Scientist: How does an antibody grip a surface where greasy side chains sit among acids and amides? Covering the first kind risks burying the second without hydrogen-bond partners. That is the problem on this glycine cleavage system H protein, from a Saccharomycetales yeast.

The target sequence is: MFSSIAKSSTILSRSSFRLFLRAQSTNALTKTQLPFAYSPTGPASIKYTTQHEWLATHSDKTTFLGITKYAADALGDATYIELPEIDTEVEAGDSISSVESVKSASEIYFPIKGTVVEVNENLIENPQLINIDPMGSGWIAKIKIDDEKDLVSKDLLELEQYENYLKNHTEE

The starting antibody Fv is: VH: QVQLQESGPGLVKPSETLSLTCTVSGGSISSRGLIWTWIRQSPGKGLEWIGHILDGKYPSYNPSLKSRLTISIDTSKTQFSLKLSSVTAADTAIYYCVRYDYASKTEIWGQGTMVTVSS VL: DIQMTQSPSSLSASVGDRVTITCQASQDIYNFLNWYQQKPGKAPKLLIYDASNLQTGVPSRFSGSGSGTDFTFTISSLQPEDIATYFCQHKQWGQRAFGGGTKVEIK

Colleague: The site centers on a helical stretch, where Ile124, Leu129 and Ile132 mingle with Asn122, Glu125, Asn126 and Gln128. Strand residues Tyr80 and Glu100 lie to one side. Numbering is sequential along each chain, with H: marking the heavy chain, L: the light chain, and no prefix the target. Every structure and binding effect here is a prediction model's presumably reasonable guess, and nothing is measured.

Scientist: The starting design is the current lead, and the first trial is L:D50L. In CDR-L2, L:Asp50 hydrogen-bonds to Gln128. What happens?

Colleague: The variant is far less likely to bind, by the model, and has no reliable pose. Leucine is about the size of aspartate but cannot accept a hydrogen bond, so it probably leaves the Gln128 amide unsatisfied.

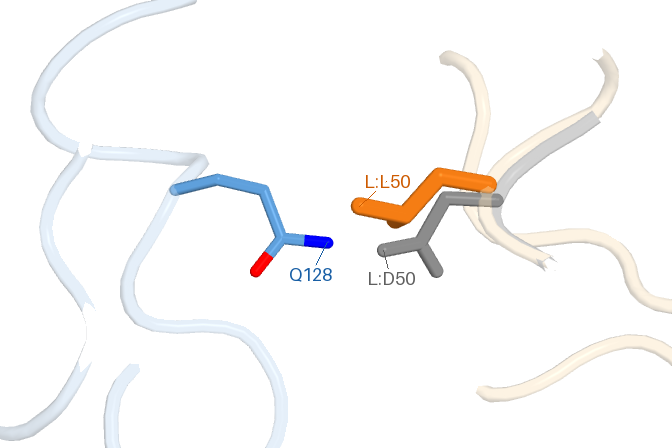
L:D50L near Gln128, overlaid on the earlier pose, with the old side chain gray, the new one orange and the target blue. The close-ups each come from a single predicted structure, whose polar contacts are dashed; some don't hold up in repeat predictions, and the text doesn't count them.

Scientist: What about H:L54Y, H:Y58W, L:Y30D and L:D50S together? H:Leu54 rests on Ile124, H:Tyr58 has no lasting contact, and L:Asp50 holds Gln128. L:Tyr30 lies against Leu129 and Ser137, hydrogen-bonding to Ser137 and Gln33.

Colleague: The calculation strongly disfavors them, and no dependable complex emerges. Losing the L:Tyr30 ring and the L:Asp50 carboxylate could both hurt, but the four swaps cannot be separated.

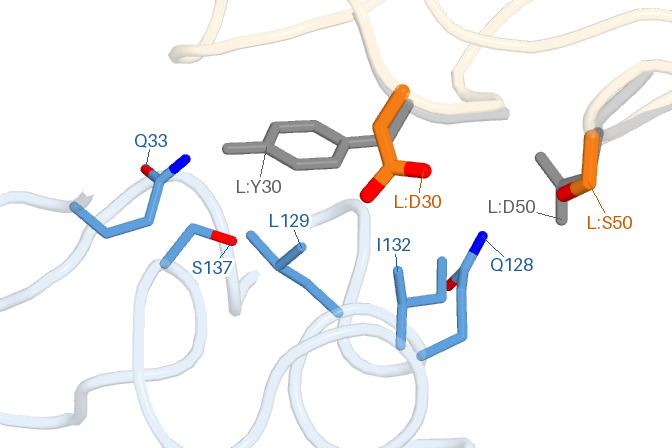
L:Y30D and L:D50S overlaid on the earlier pose, with Gln33, Gln128, Leu129, Ile132 and Ser137.

Scientist: And H:G33L? That CDR-H1 glycine only grazes Tyr80.

Colleague: The calculation is about indifferent, so the current lead stays. The leucine settles against Tyr80, and H:Tyr58 picks up Glu121. Extra contact at this edge apparently buys little.

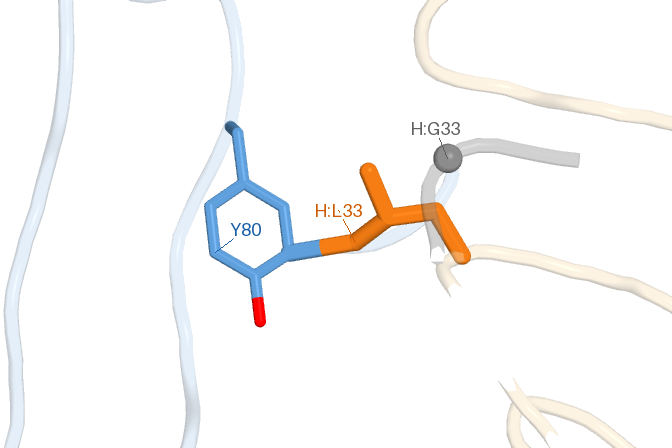
H:G33L beside Tyr80.

Scientist: Take H:L54I with L:K91Y. H:Leu54 touches Ile124, while L:Lys91, in CDR-L3, lies along Glu125 and Asn126 and bonds to Asn126 through both side chain and backbone.

Colleague: By the model, this pair is less likely to bind. The isoleucine reaches Glu121 as well as Ile124. The tyrosine keeps the packing and a hydrogen bond to Asn126, but the backbone bond goes. L:Asp50 also releases Gln128, and H:Tyr102 leaves Tyr80. The bulky ring may upset the polar network, though either swap could be responsible.

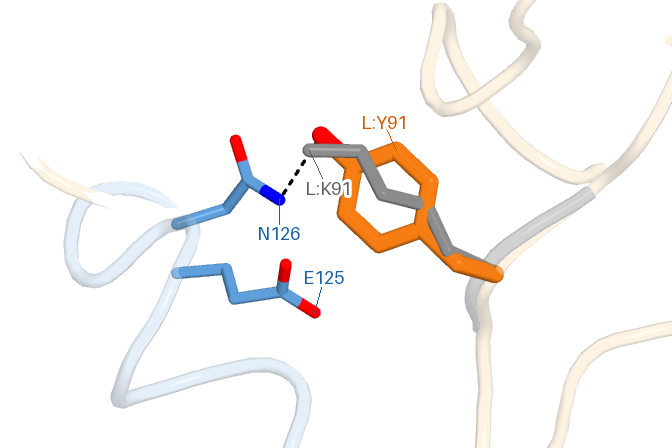
L:K91Y near Glu125 and Asn126, with the old binder overlaid on the new pose.

Scientist: How do H:R32Q, H:G33P, L:G94V and L:R96S fare? H:Arg32 leans on Tyr80 and forms a salt bridge with Glu100, and L:Arg96 forms one with Glu125. H:Gly33 skims Tyr80, and L:Gly94 makes no regular contact.

Colleague: They are heavily disfavored by the calculation, which finds no trustworthy placement. Both salt-bridging arginines disappear, a plausible cause, but replacing two flexible glycines could also distort the loops.

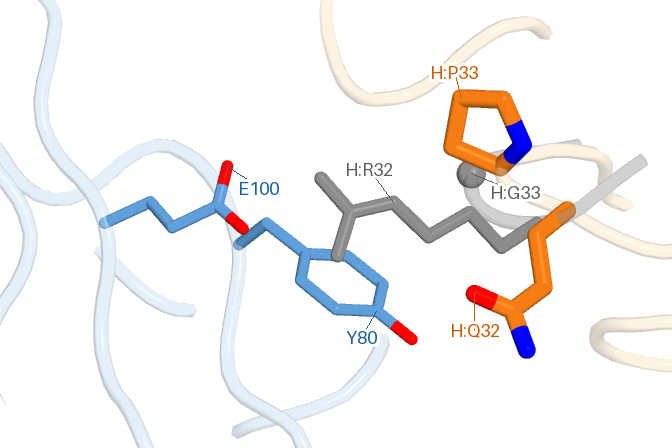
H:R32Q and H:G33P overlaid on the earlier pose, with Tyr80 and Glu100.

Scientist: Suppose we pair H:W36L with L:K91S. H:Trp36 has no stable target contact, and L:Lys91 engages Glu125 and Asn126.

Colleague: Binding becomes much less likely, by the model, and the pose is uncertain. Serine is polar but may be too short to stand in for lysine. This trial alone cannot exclude an effect of the tryptophan swap on the antibody's fold.

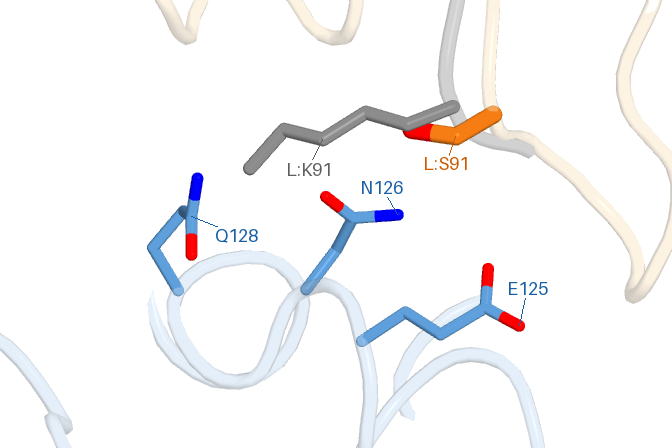
L:K91S with Glu125, Asn126 and Gln128.

Scientist: What of L:F32N with L:D50S? In CDR-L1, L:Phe32 spreads across Asn126, Gln128, Leu129 and Ile132, while L:Asp50 bonds to Gln128.

Colleague: This combination is sharply disfavored by the calculation, with no convincing pose. Asparagine probably cannot cover what the ring covers. Still, every change to L:Asp50 so far accompanies a similar drop, so the ring's share is unclear.

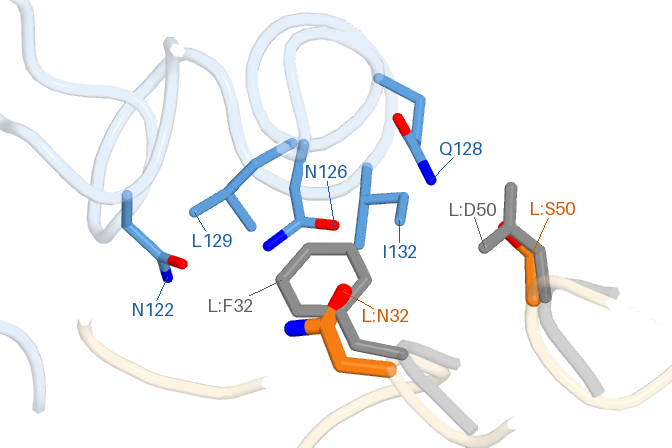
L:F32N and L:D50S overlaid on the earlier pose, with Asn122, Asn126, Gln128, Leu129 and Ile132.

Scientist: Consider H:K105W, L:N31T, L:W93N and L:R96Q. H:Lys105 hydrogen-bonds to Gln128, and L:Asn31 brushes Gln128 and Ile132. L:Trp93 sits on Asn122 with a backbone hydrogen bond, and L:Arg96 pairs with Glu125.

Colleague: The model makes this design far less likely to bind and cannot place it with confidence. Again Glu125 loses its arginine partner, which may matter, but several other contacts are at stake too.

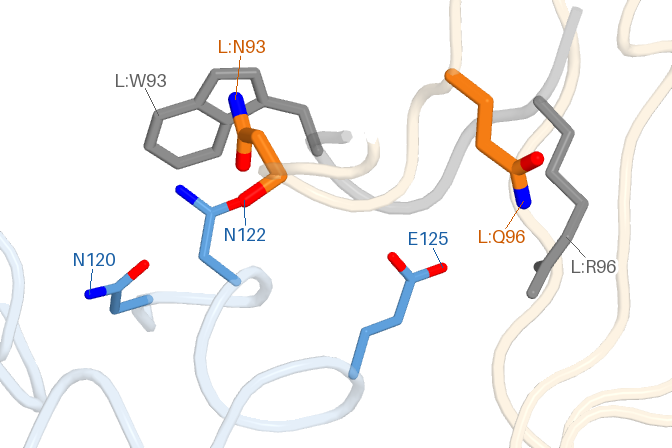
L:W93N and L:R96Q with Asn120, Asn122 and Glu125.

Scientist: Then comes H:I35L, H:W36L, L:K91H and L:Q92F. H:Ile35 touches Glu125, H:Trp36 stays off the target, L:Lys91 holds Glu125 and Asn126, and L:Gln92 rests on Asn122.

Colleague: The set is favored by the calculation and becomes the current lead. L:His91 keeps both kinds of hydrogen bond to Asn126, and L:Phe92 covers Leu129, a natural hydrophobic match. Neither new leucine contacts the target steadily. H:Leu54 gains Glu125, while H:Tyr102 loses its packing on Tyr80, Ile124 and Glu125. No single swap earns the credit, but H:W36L is tolerated here, which casts suspicion on the earlier L:K91S.

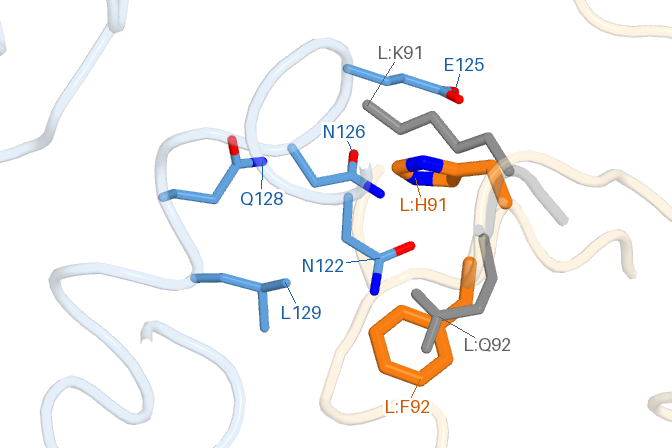
L:K91H and L:Q92F with Asn122, Glu125, Asn126, Gln128 and Leu129.

Scientist: What does L:N31I do alone? L:Asn31 now makes only glancing contact with Ile132.

Colleague: It makes the antibody more likely to bind, by the model, and joins the current lead. The new side chain nestles against Ile132. A branched hydrocarbon presumably suits that greasy helix residue better than an amide, which prefers water.

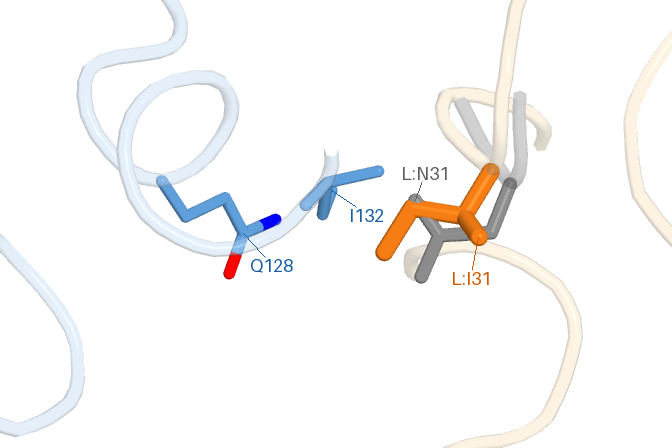
L:N31I beside Gln128 and Ile132.

Scientist: How about H:Y102G with L:F32H? H:Tyr102, in CDR-H3, is just within reach of Glu125, and L:Phe32 still spans Asn126, Gln128, Leu129 and Ile132.

Colleague: The calculation strongly disfavors the pair and gives no secure pose. Histidine keeps a ring, but a smaller, more polar one, probably a poor cover for Leu129 and Ile132. The glycine may also loosen CDR-H3.

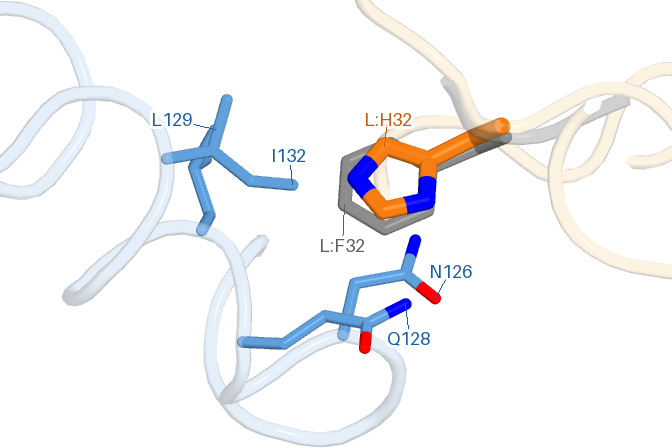
L:F32H overlaid on the earlier pose, with Asn126, Gln128, Leu129 and Ile132.

Scientist: And H:Y58R? In the current lead, this CDR-H2 tyrosine lies against Ile124.

Colleague: With arginine, the design is less likely to bind, by the model. It merely skims Tyr80 and Ile124. Around Glu125, H:His52 gains a hydrogen bond and H:Tyr102 bonds to the backbone, but L:His91 loses the bond it makes there in the current lead. A flexible, charged chain seems a poorer partner for Ile124 than a flat ring.

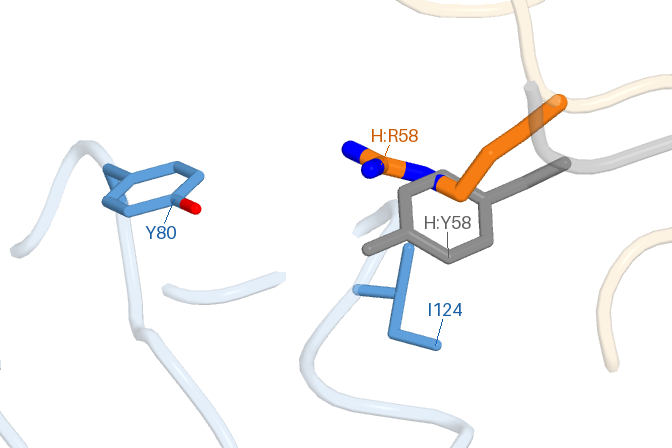
H:Y58R near Tyr80 and Ile124.

Scientist: What follows from H:Y100L and L:W93L? H:Tyr100 has no consistent target contact, and L:Trp93 presses on Asn122.

Colleague: The calculation favors them, and both enter the current lead. H:Leu100 also stays off the target, L:Leu93 hardly meets Asn122, and H:Tyr102 regains its packing on Glu125. The smaller residues might let CDR-H3 settle, but the contacts do not really explain the gain.

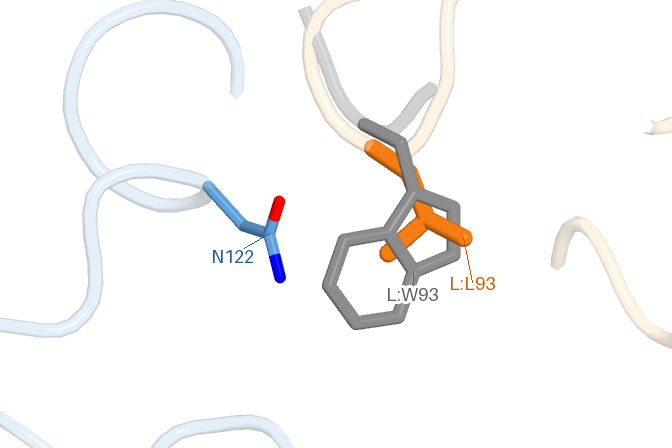
L:W93L beside Asn122.

Scientist: Take L:H91L by itself. The histidine hydrogen-bonds to Glu125 and Asn126, with a backbone bond to Asn126 too.

Colleague: This swap leaves the design far less likely to bind, by the model. Leucine retains only the backbone bond. H:Tyr102 loses its hold on Glu125 and L:Tyr30 its packing on Asp133, although H:His52 gains a bond to Glu125. Given the serine and tyrosine trials, the position seems to need polar groups at the right reach and with the right shape.

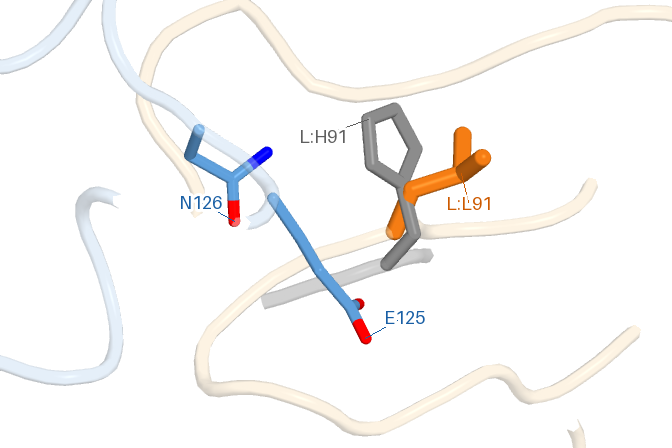
L:H91L with Glu125 and Asn126.

Scientist: What about H:Y102I, L:I31G, L:L93W and L:Q95T? H:Tyr102 lies on Glu125 and hydrogen-bonds to it, L:Ile31 covers Ile132, L:Leu93 brushes Asn122, and L:Gln95 has no persistent contact.

Colleague: Together they are disfavored by the calculation. H:Ile102 touches Glu125 but cannot hydrogen-bond through its side chain, and L:Gly31 abandons Ile132. L:Trp93 recovers its packing and backbone bond at Asn122, while L:Thr95 stays clear. The losses at Glu125 and Ile132 plausibly outweigh that recovery.

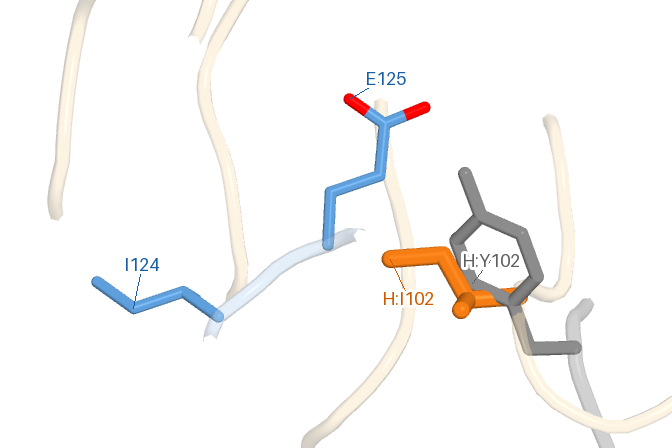
H:Y102I with Ile124 and Glu125.

Scientist: And L:Y30H, L:D50N, L:L93F and L:G94P? L:Tyr30 contacts Leu129, Ile132, Asp133 and Ser137, hydrogen-bonding to the latter two. L:Asp50 holds Gln128, L:Leu93 grazes Asn122, and L:Gly94 grazes Asn122 and Glu125.

Colleague: By the model, that variant is much less likely to bind. L:His30 loses Ile132 and the bond to Asp133, L:Asn50 switches to Asn126, and L:Pro94 makes no firm contact. L:Phe93 reaches Glu118, Glu121 and Trp139 and bonds to Asn122 by its backbone, while L:Phe92 adds Asn122 and Ser137. However, L:Phe32 slips off Gln128 and the H:Arg32 salt bridge to Glu100 breaks. New peripheral contacts apparently cannot replace those anchors.

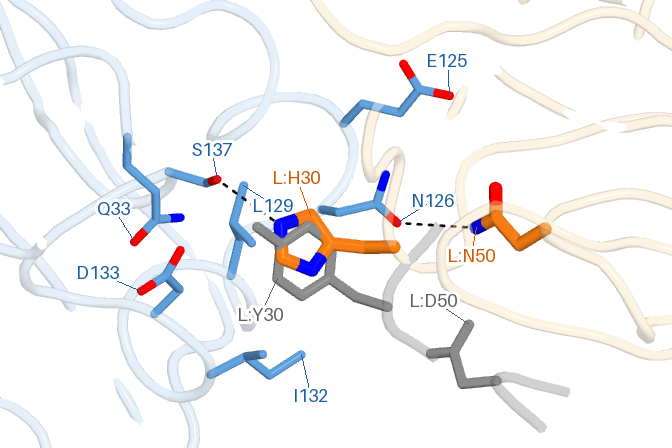
L:Y30H and L:D50N with Gln33, Glu125, Asn126, Leu129, Ile132, Asp133 and Ser137.

Scientist: Where does that leave us?

Colleague: The best design carries H:I35L, H:W36L, H:Y100L, L:N31I, L:K91H, L:Q92F and L:W93L. It is far more likely to bind than the start, by the model, and its predicted interface is confident.

Its sequence is: VH: QVQLQESGPGLVKPSETLSLTCTVSGGSISSRGLLLTWIRQSPGKGLEWIGHILDGKYPSYNPSLKSRLTISIDTSKTQFSLKLSSVTAADTAIYYCVRLDYASKTEIWGQGTMVTVSS VL: DIQMTQSPSSLSASVGDRVTITCQASQDIYIFLNWYQQKPGKAPKLLIYDASNLQTGVPSRFSGSGSGTDFTFTISSLQPEDIATYFCQHHFLGQRAFGGGTKVEIK

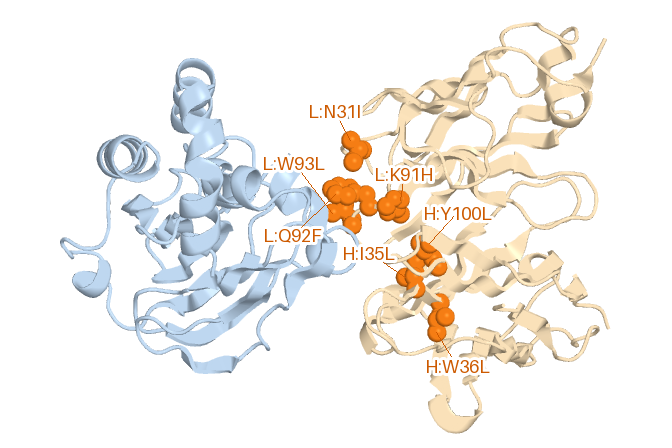
The whole final complex, with the target pale blue, the binder pale orange and the changed side chains as orange spheres.

Scientist: So what does this target want from a binder?

Colleague: The predictions favor hydrophobic cover beside well-matched polar partners. Leu129 and Ile132 take the rings of L:Tyr30 and L:Phe32, with branched L:Ile31 adding to Ile132 and the tyrosine also bonding to Asp133 and Ser137. Ile124 suits H:Leu54 and aromatic H:Tyr58. Among the polar residues, Gln128 pairs with the L:Asp50 carboxylate, Asn126 with L:His91, and Glu100 with H:Arg32. Glu125 gathers L:His91, H:Tyr102 and positively charged L:Arg96.

Single swaps give the clearest guidance: the calculation favors isoleucine at L:31, and disfavors leucine at L:50 or L:91 and arginine at H:58. Grouped swaps suggest, less firmly, avoiding smaller, more polar replacements for the CDR-L1 rings or removal of the salt-bridging arginines. Extra bulk near Tyr80 or Asn122 brings no clear predicted benefit.